We started with an antibody Fv that had no clear place to sit: the model could not settle on how it met its target, a bacterial HEPN domain-containing protein. Every structure and every effect described here came from computation, with nothing measured at the bench.

The target sequence was: MDKNKIALSSLALDLKRVALGYFRGSNSMAERFFEEALRRKKEIDSRKVKPYIRNLLSNFEKIMFDHDQKKQAEDALMYSTLFQNASLAKK

The starting antibody was: VH: QVQLVQSGAEVKKPGASVKVSCKAFGYGFEVATIHWVRQAPGQGLEWVGWILLLTGSTRYAQKFQGRVTMTRDTSISTAYMELSRLRSDDTAVYYCARAPTVLDPRILAYWGQGTMVTVSS VL: DIQMTQSPSSVSASVGDRVTIACQASQSISSYLNWYQQRPGKAPQLLIYKASTLHSGVPSRFSGSGSGTDFTLTINSLQPEDFATYYCQQTYSGSTTFGGGTKLEIK

Folding the sequences together gives this model.
Amino acid sequence: MDKNKIALSSLALDLKRVALGYFRGSNSMAERFFEEALRRKKEIDSRKVKPYIRNLLSNFEKIMFDHDQKKQAEDALMYSTLFQNASLAKK
Amino acid sequence: QVQLVQSGAEVKKPGASVKVSCKAFGYGFEVATIHWVRQAPGQGLEWVGWILLLTGSTRYAQKFQGRVTMTRDTSISTAYMELSRLRSDDTAVYYCARAPTVLDPRILAYWGQGTMVTVSS
Amino acid sequence: DIQMTQSPSSVSASVGDRVTIACQASQSISSYLNWYQQRPGKAPQLLIYKASTLHSGVPSRFSGSGSGTDFTLTINSLQPEDFATYYCQQTYSGSTTFGGGTKLEIK
Repeated sequence: MDKNKIALSSLALDLKRVALGYFRGSNSMAERFFEEALRRKKEIDSRKVKPYIRNLLSNFEKIMFDHDQKKQAEDALMYSTLFQNASLAKK
Repeated sequence: QVQLVQSGAEVKKPGASVKVSCKAFGYGFEVATIHWVRQAPGQGLEWVGWILLLTGSTRYAQKFQGRVTMTRDTSISTAYMELSRLRSDDTAVYYCARAPTVLDPRILAYWGQGTMVTVSS
Repeated sequence: DIQMTQSPSSVSASVGDRVTIACQASQSISSYLNWYQQRPGKAPQLLIYKASTLHSGVPSRFSGSGSGTDFTLTINSLQPEDFATYYCQQTYSGSTTFGGGTKLEIK
């Protein structure tokens, strides 16, 4: 299995859990899984992903600086979907 | 626990640059957001910017855009702030500060001791 | 940028007094406001975050209230160690900003 695809799948799952944390009103859950998402980003070799994935990787961390929890949850879920699709795509 | 230790005082001439360091001790350093806040003598607090240590991402106050650069060296748990083209009104104590969590990154629970930067001819 | 206006700029009070310090934001910041205490020659210290939550180790004589644009810090039964400068900070936007400060002096 491609190490980048494993990391993208793990990142997608982490961000889905961030969204669930916000939906459930659990800031501690959202915090824990956002920390994990940031760590998963470091595992991804950006040279080996398509440019649009590179852009998504550089932008998703901005979620942490927004205070609108509904928007944070929606954005986390959007990024989760996009990273999951990337993990499943053929080269 | 969490502790931030800054580099020593600096005396600089106008037009020069200064680079202040902030060494972090304690758990959670790698996911920390480090803020820089300055205070001119007898004045209030002025936010300069932040750096996310894990990714190196930064945001600067517009007043400092183009003159400030924030960097880090994760191998020695250290953040840096460099301010260029110094003027006398840059004379201030420069603090680093850290938030306790990634999702409230602007709650400045931990502060360094401050670094006095004096700009004079 | 969201501008933070503190009032008064200074206040004189006696030990045992109740002191109220105000902070007003130029737009709604919900409850994303912190309060800091700075004693002379020292770094600021966090007192209150999210408008009303006391930071660990902060005495219960400190309290915060407000939401939207108008916020207050209240010190009940002022103690000698409370003579300091107090700052509010909005944390609503990515470019956080501080108020101008309120200096609390002994009468």

I'll mark antibody residues HC for heavy chain and LC for light chain, numbered sequentially along each. Every mutant was built on, and compared with, the best design so far, which I'll call the template.

## Mutant 1: CDR-H2 and CDR-L3

The first mutant, HC S57F/LC T91I, was predicted to bind worse. Both swaps replaced a small hydroxyl side chain with a larger hydrophobic one. Neither template nor mutant had a reliable pose, so contacts could not tell us why.

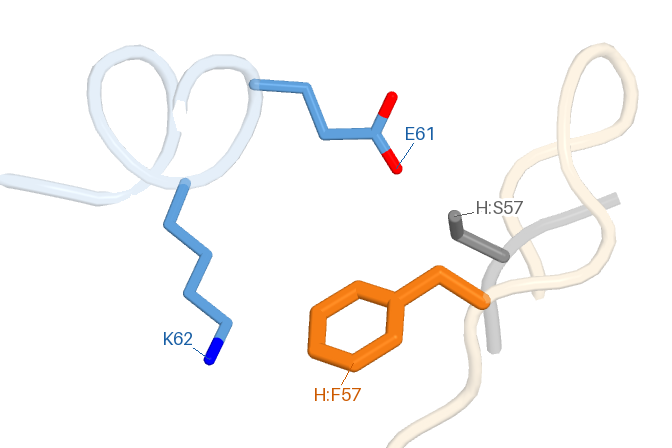
HC S57F is shown near target E61 and K62, with the old side chain gray, the new one orange and target residues blue. Only one of the repeated predictions is pictured each time, with dashes for its possible hydrogen bonds; only those that persist from model to model count as bonds in the text.

## Mutant 2: neighbours in CDR-H3

With HC T101I/V102P, predicted affinity fell. Isoleucine removed a hydroxyl, and proline constrained the loop backbone. Either might have mattered, but the antibody's placement remained uncertain.

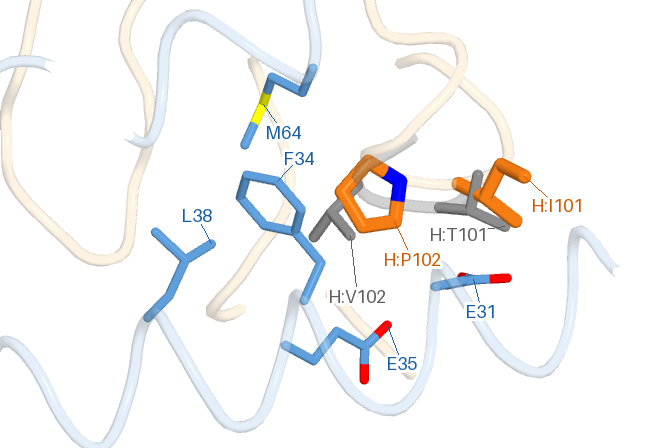
HC T101I/V102P is shown with target E31, F34, E35, L38 and M64.

## Mutant 3: two polar swaps

HC L54E/V102N had a negative predicted effect. Hydrophobic side chains in CDR-H2 and CDR-H3 became an acid and an amide. Perhaps that removed useful packing surface, although there was no dependable pose to check it against.

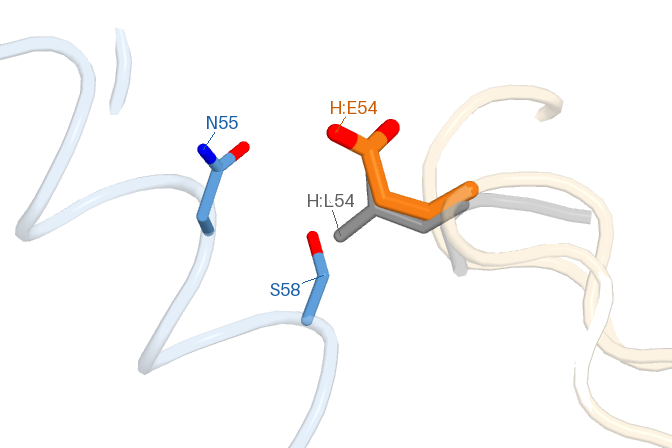
HC L54E appears near target N55 and S58, with the old binder laid onto the new pose.

## Mutant 4: three heavy-chain loops

Next came HC T33I/L54F/R106K, which was predicted to be deleterious. It added hydrophobic bulk to CDR-H1 and CDR-H2, and exchanged one positive side chain for another in CDR-H3. The complex stayed too uncertain to suggest a cause.

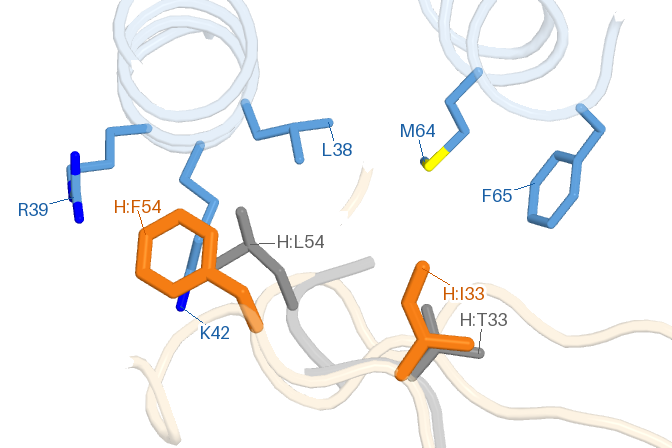
HC T33I/L54F is shown with target L38, R39, K42, M64 and F65.

## Mutant 5: two hydroxyl side chains

HC S57Y/LC T91S was less likely to bind, by the model. Both positions kept a hydroxyl this time, yet no clear pose emerged. An aromatic ring at HC 57 had now featured in two setbacks, though never alone.

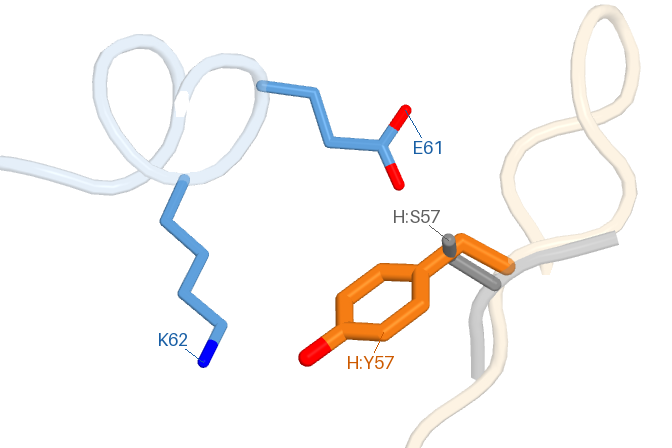
HC S57Y appears beside target E61 and K62.

## Mutant 6: along CDR-H3

For HC T101I/R106P, the predicted effect was negative. The loop gave up two side chains capable of hydrogen bonding, one of them charged. Again, I have no trustworthy contacts to explain the result.

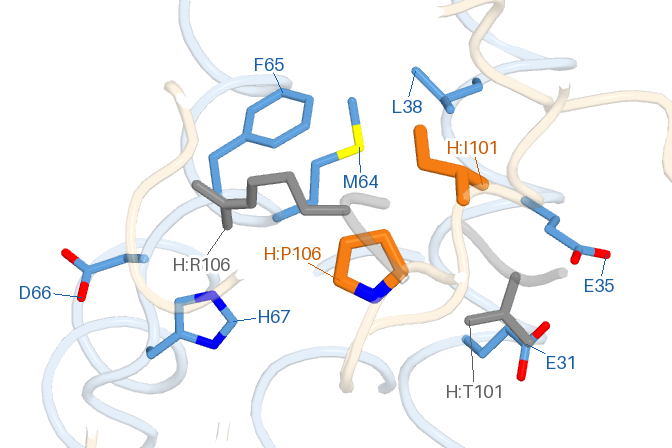
HC T101I/R106P is shown with target residues including E31, E35, F65 and D66.

## Mutant 7: CDR-H3 and CDR-L3

HC V102R/HC L103M/LC Y92Q was predicted to bind worse. Two branched hydrophobic residues and an aromatic one gave way to more flexible side chains. The pose was still unresolved, and the starting design remained our template.

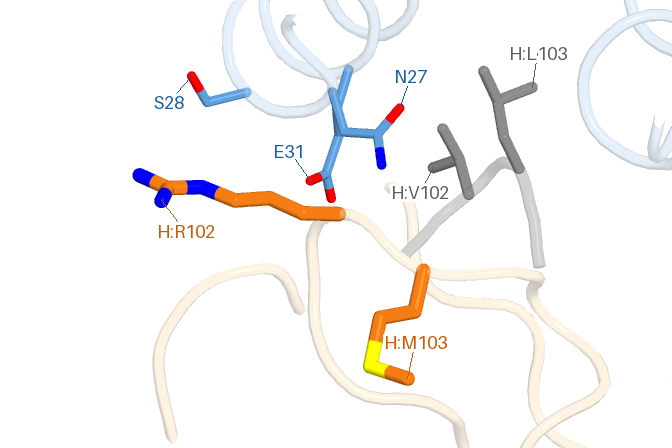
HC V102R/L103M appears near target N27, S28 and E31, with the old binder laid onto the new pose.

## Mutant 8: CDR-H1 and CDR-L1

With HC E30D/LC Y32N, predicted affinity rose, and we had a credible pose for the first time. HC D30 formed a salt bridge with target R39, while LC N32 hydrogen-bonded to the backbone of target H67.

So the heavy chain held a helix and the light chain held a loop. The shorter side chains may have let the antibody settle closer, though I can't divide the credit between them. This mutant became the template.

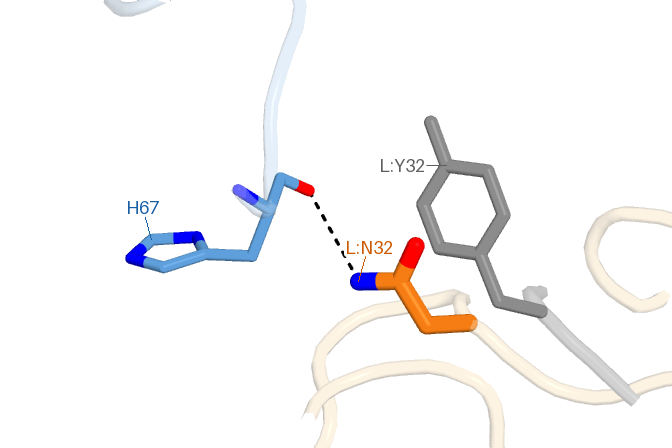
LC Y32N is shown beside target H67.

## Mutant 9: two new rings

HC G28W/L52H was predicted to be strongly deleterious. In the template, HC G28 had grazed target R39, and HC L52 had rested against target M64. After the swaps, the model could no longer place the antibody reliably. Tryptophan may have crowded CDR-H1, or polar histidine may have been a poor partner for methionine.

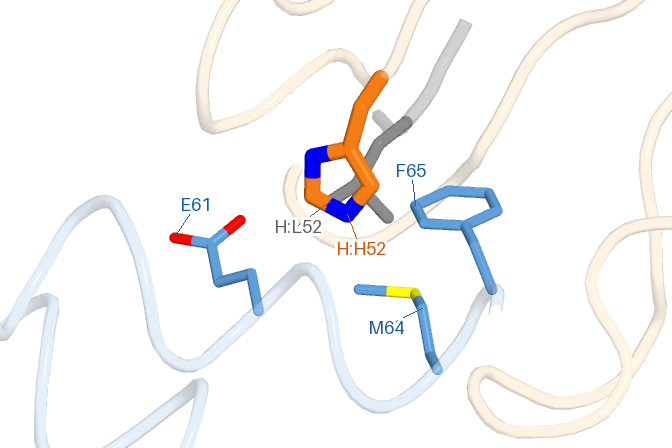
HC L52H is shown with target E61, M64 and F65.

## Mutant 10: one ring for another

HC Y27H/W50F was predicted to be roughly neutral. HC Y27 had only brushed target E35, and histidine made no lasting contact. In CDR-H2, HC F50 lay against target F65 as tryptophan had, suggesting that a smaller ring could serve there. We kept the existing template.

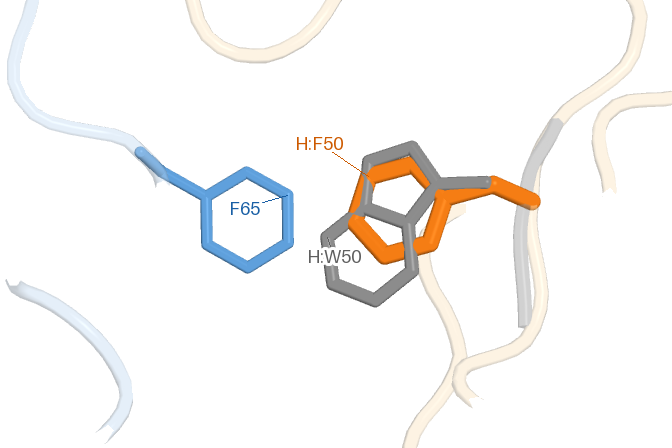
HC W50F appears beside target F65.

## Mutant 11: two glycines

HC G28T/LC G94V was predicted to bind better, and became the template. In CDR-L3, LC V94 now packed against target F65, where glycine had made no stable contact. HC T28, meanwhile, lost glycine's faint contact with target R39.

The hold on target H67 also shifted: the backbone of LC Y92 gained a hydrogen bond, and LC N32 lost its own. Covering more of the phenylalanine with a hydrophobic side chain was a plausible source of the gain, but valine was never tested alone.

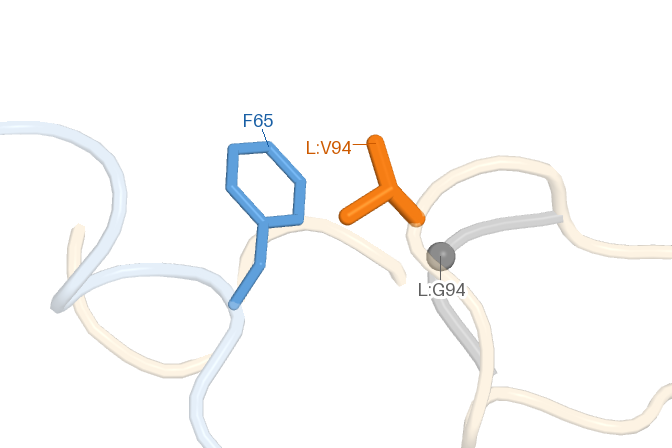
LC G94V is shown beside target F65.

## Mutant 12: CDR-H2 and CDR-H3

HC S57T/D104M left predicted affinity about the same. HC S57 had hydrogen-bonded to target E61, whereas threonine only skimmed it. HC D104 had sat near another acid, target E31, and methionine replaced that like-charge pairing with a light touch. A lost bond and relieved repulsion may have cancelled out. Neither swap was retained at this step.

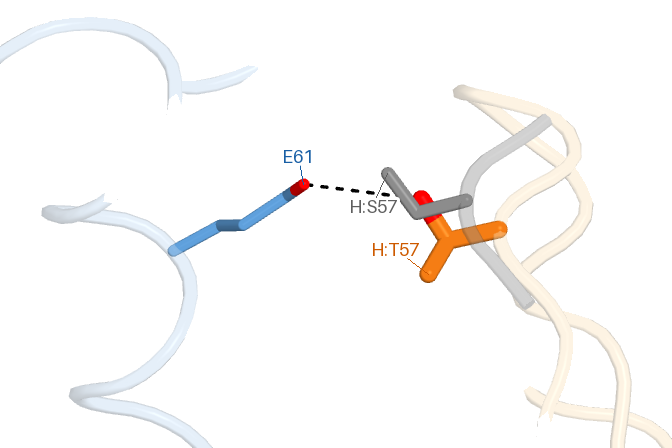
HC S57T appears beside target E61.

## Mutant 13: three loops, both chains

The predicted effect of HC S57T/HC P100L/LC T91G was positive. HC T57 again gave up the hydrogen bond to target E61, and the other two positions made no consistent target contact before or after, so direct contacts did not explain the gain.

Elsewhere, HC R106 gained a hydrogen bond to the backbone of target D66, and LC N32 recovered its bond to the backbone of target H67. Removing a proline and adding a glycine may have let the loops readjust. All three swaps entered the template.

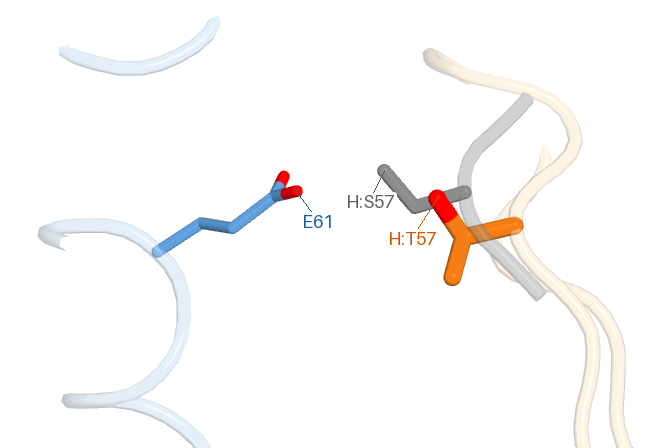
HC S57T is shown with target E61.

## Mutant 14: two original residues

HC T57S/LC N32Y restored two starting residues and was predicted to bind much worse. Serine, like threonine, only grazed target E61. LC Y32 kept the hydrogen bond to the backbone of target H67 and even added packing against that residue.

But HC R106 lost its bond to target D66, and LC Y92 lost its bond to target H67. The bulky tyrosine may have made its contact at its neighbours' expense. The template stood.

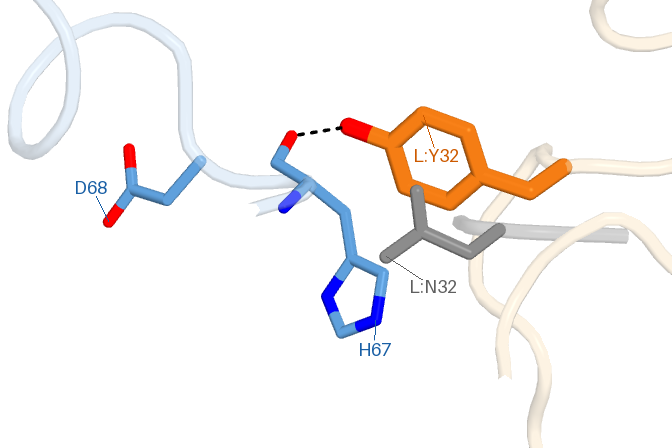
LC N32Y is shown with target H67 and D68.

## Mutant 15: CDR-H3 and CDR-L1

With HC V102M/LC N32T, predicted affinity fell sharply. Methionine kept valine's packing against target F34 and E35 and also reached target L38, while HC T101 gained a hydrogen bond to target E31.

Against that, LC T32 hardly reached target H67, losing asparagine's hydrogen bond. The bonds from the HC L103 backbone to target Q72 and from HC R106 to target D66 went too. Extra packing apparently could not make up for a disturbed polar network, and both swaps were dropped.

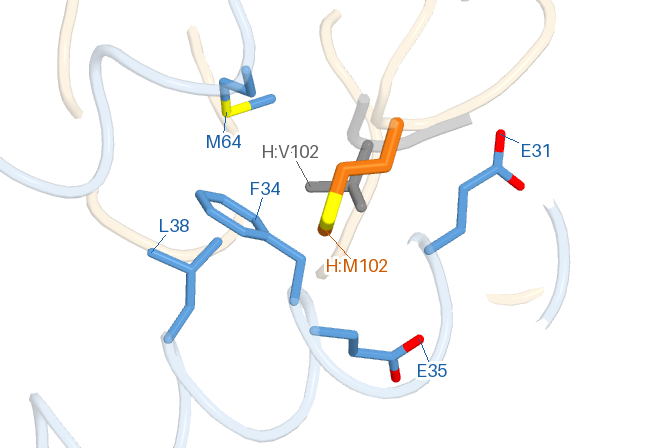
HC V102M appears among target E31, F34, E35, L38 and M64.

## Mutant 16: CDR-H1 and CDR-H3

HC T28V/V31R/L103Q was far less likely to bind, by the model, and no convincing pose survived. HC T28 had only brushed target R39. HC V31, however, had packed against target E35 and R39, so arginine there may have brought positive charges together.

HC L103 had nestled among target Y22, A30, E31, F34 and Q72, a partly aromatic pocket that would plausibly suit leucine better than polar glutamine. We could not separate these effects, and the template was unchanged.

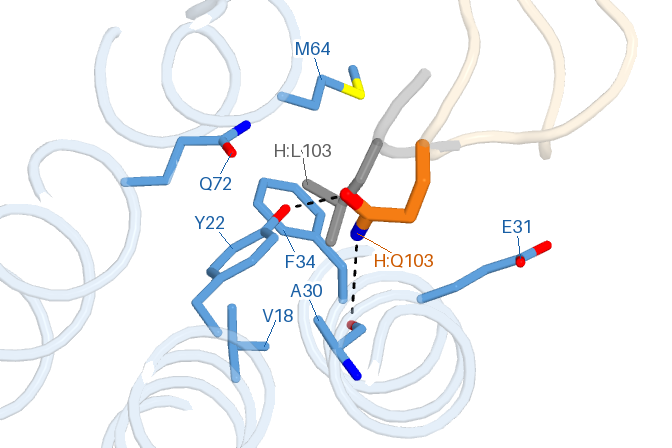
HC L103Q is shown with target residues including Y22, A30, F34 and Q72.

## Mutant 17: a phenylalanine and an aspartate

HC F29S/D104M was predicted to be beneficial, and both swaps were kept. HC 29 had no persistent target contact as either residue. Methionine at HC 104 removed the negative charge beside target E31 and lightly touched target N27, E31 and Q69.

Nearby, HC T101 gained a hydrogen bond to target E31, and HC T28 settled against target E35. Relieving repulsion may have helped, but HC D104M had also been in the neutral twelfth mutant, so HC F29S or the changed template may have mattered too.

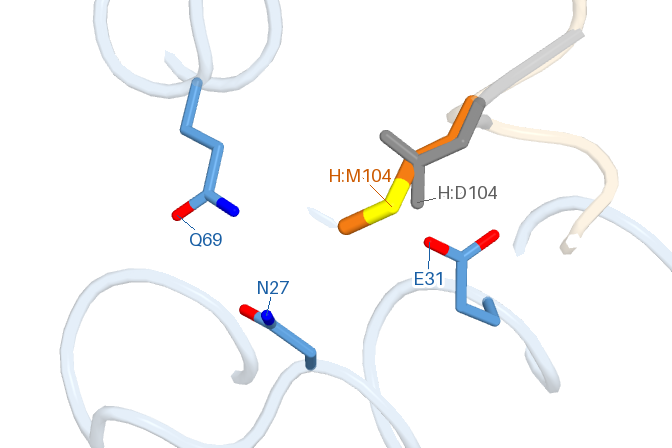
HC D104M is shown with target N27, E31 and Q69.

## The resulting design

That last mutant was the best overall, with a confidently modelled interface and far better predicted binding than the start. It carried HC G28T/F29S/E30D/S57T/P100L/D104M and LC Y32N/T91G/G94V.

Its sequence was: VH: QVQLVQSGAEVKKPGASVKVSCKAFGYTSDVATIHWVRQAPGQGLEWVGWILLLTGTTRYAQKFQGRVTMTRDTSISTAYMELSRLRSDDTAVYYCARALTVLMPRILAYWGQGTMVTVSS VL: DIQMTQSPSSVSASVGDRVTIACQASQSISSNLNWYQQRPGKAPQLLIYKASTLHSGVPSRFSGSGSGTDFTLTINSLQPEDFATYYCQQGYSVSTTFGGGTKLEIK

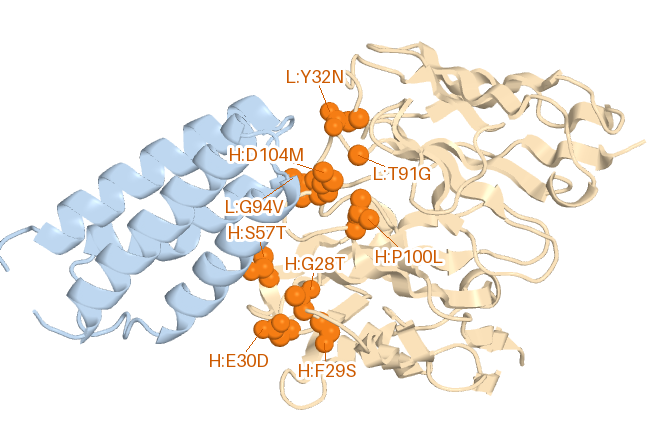
The whole final complex is shown with the target pale blue, the binder pale orange and side chains that differ from the start as orange spheres.

So what did this target want? Since the swaps always came in groups, single-position lessons are inferences. On the target helices, the predictions favored aliphatic packing: HC L103 in the pocket by target Y22 and F34, HC V102 against target F34 and M64, HC L52 against target M64, HC L54 against target L38 and K42, and HC V31 against target E35 and R39. Around these sat a short acid, HC D30, for target R39, and a hydroxyl, HC T101, for target E31, with an uncharged HC 104 nearby.

Where helix gave way to loop, they favored surrounding target F65 with HC W50, HC P105 and LC V94, with phenylalanine apparently tolerated at HC 50. Hydrogen bonds completed the hold, from HC R106 to the backbone of target F65 and D66, and from LC N32 and LC Y92 to target H67.

The predictions argued against polar or charged replacements at HC 31, 52 and 103, a bulky ring at HC 28, tyrosine or threonine at LC 32, and extra packing bought at the cost of hydrogen bonds to the target loop.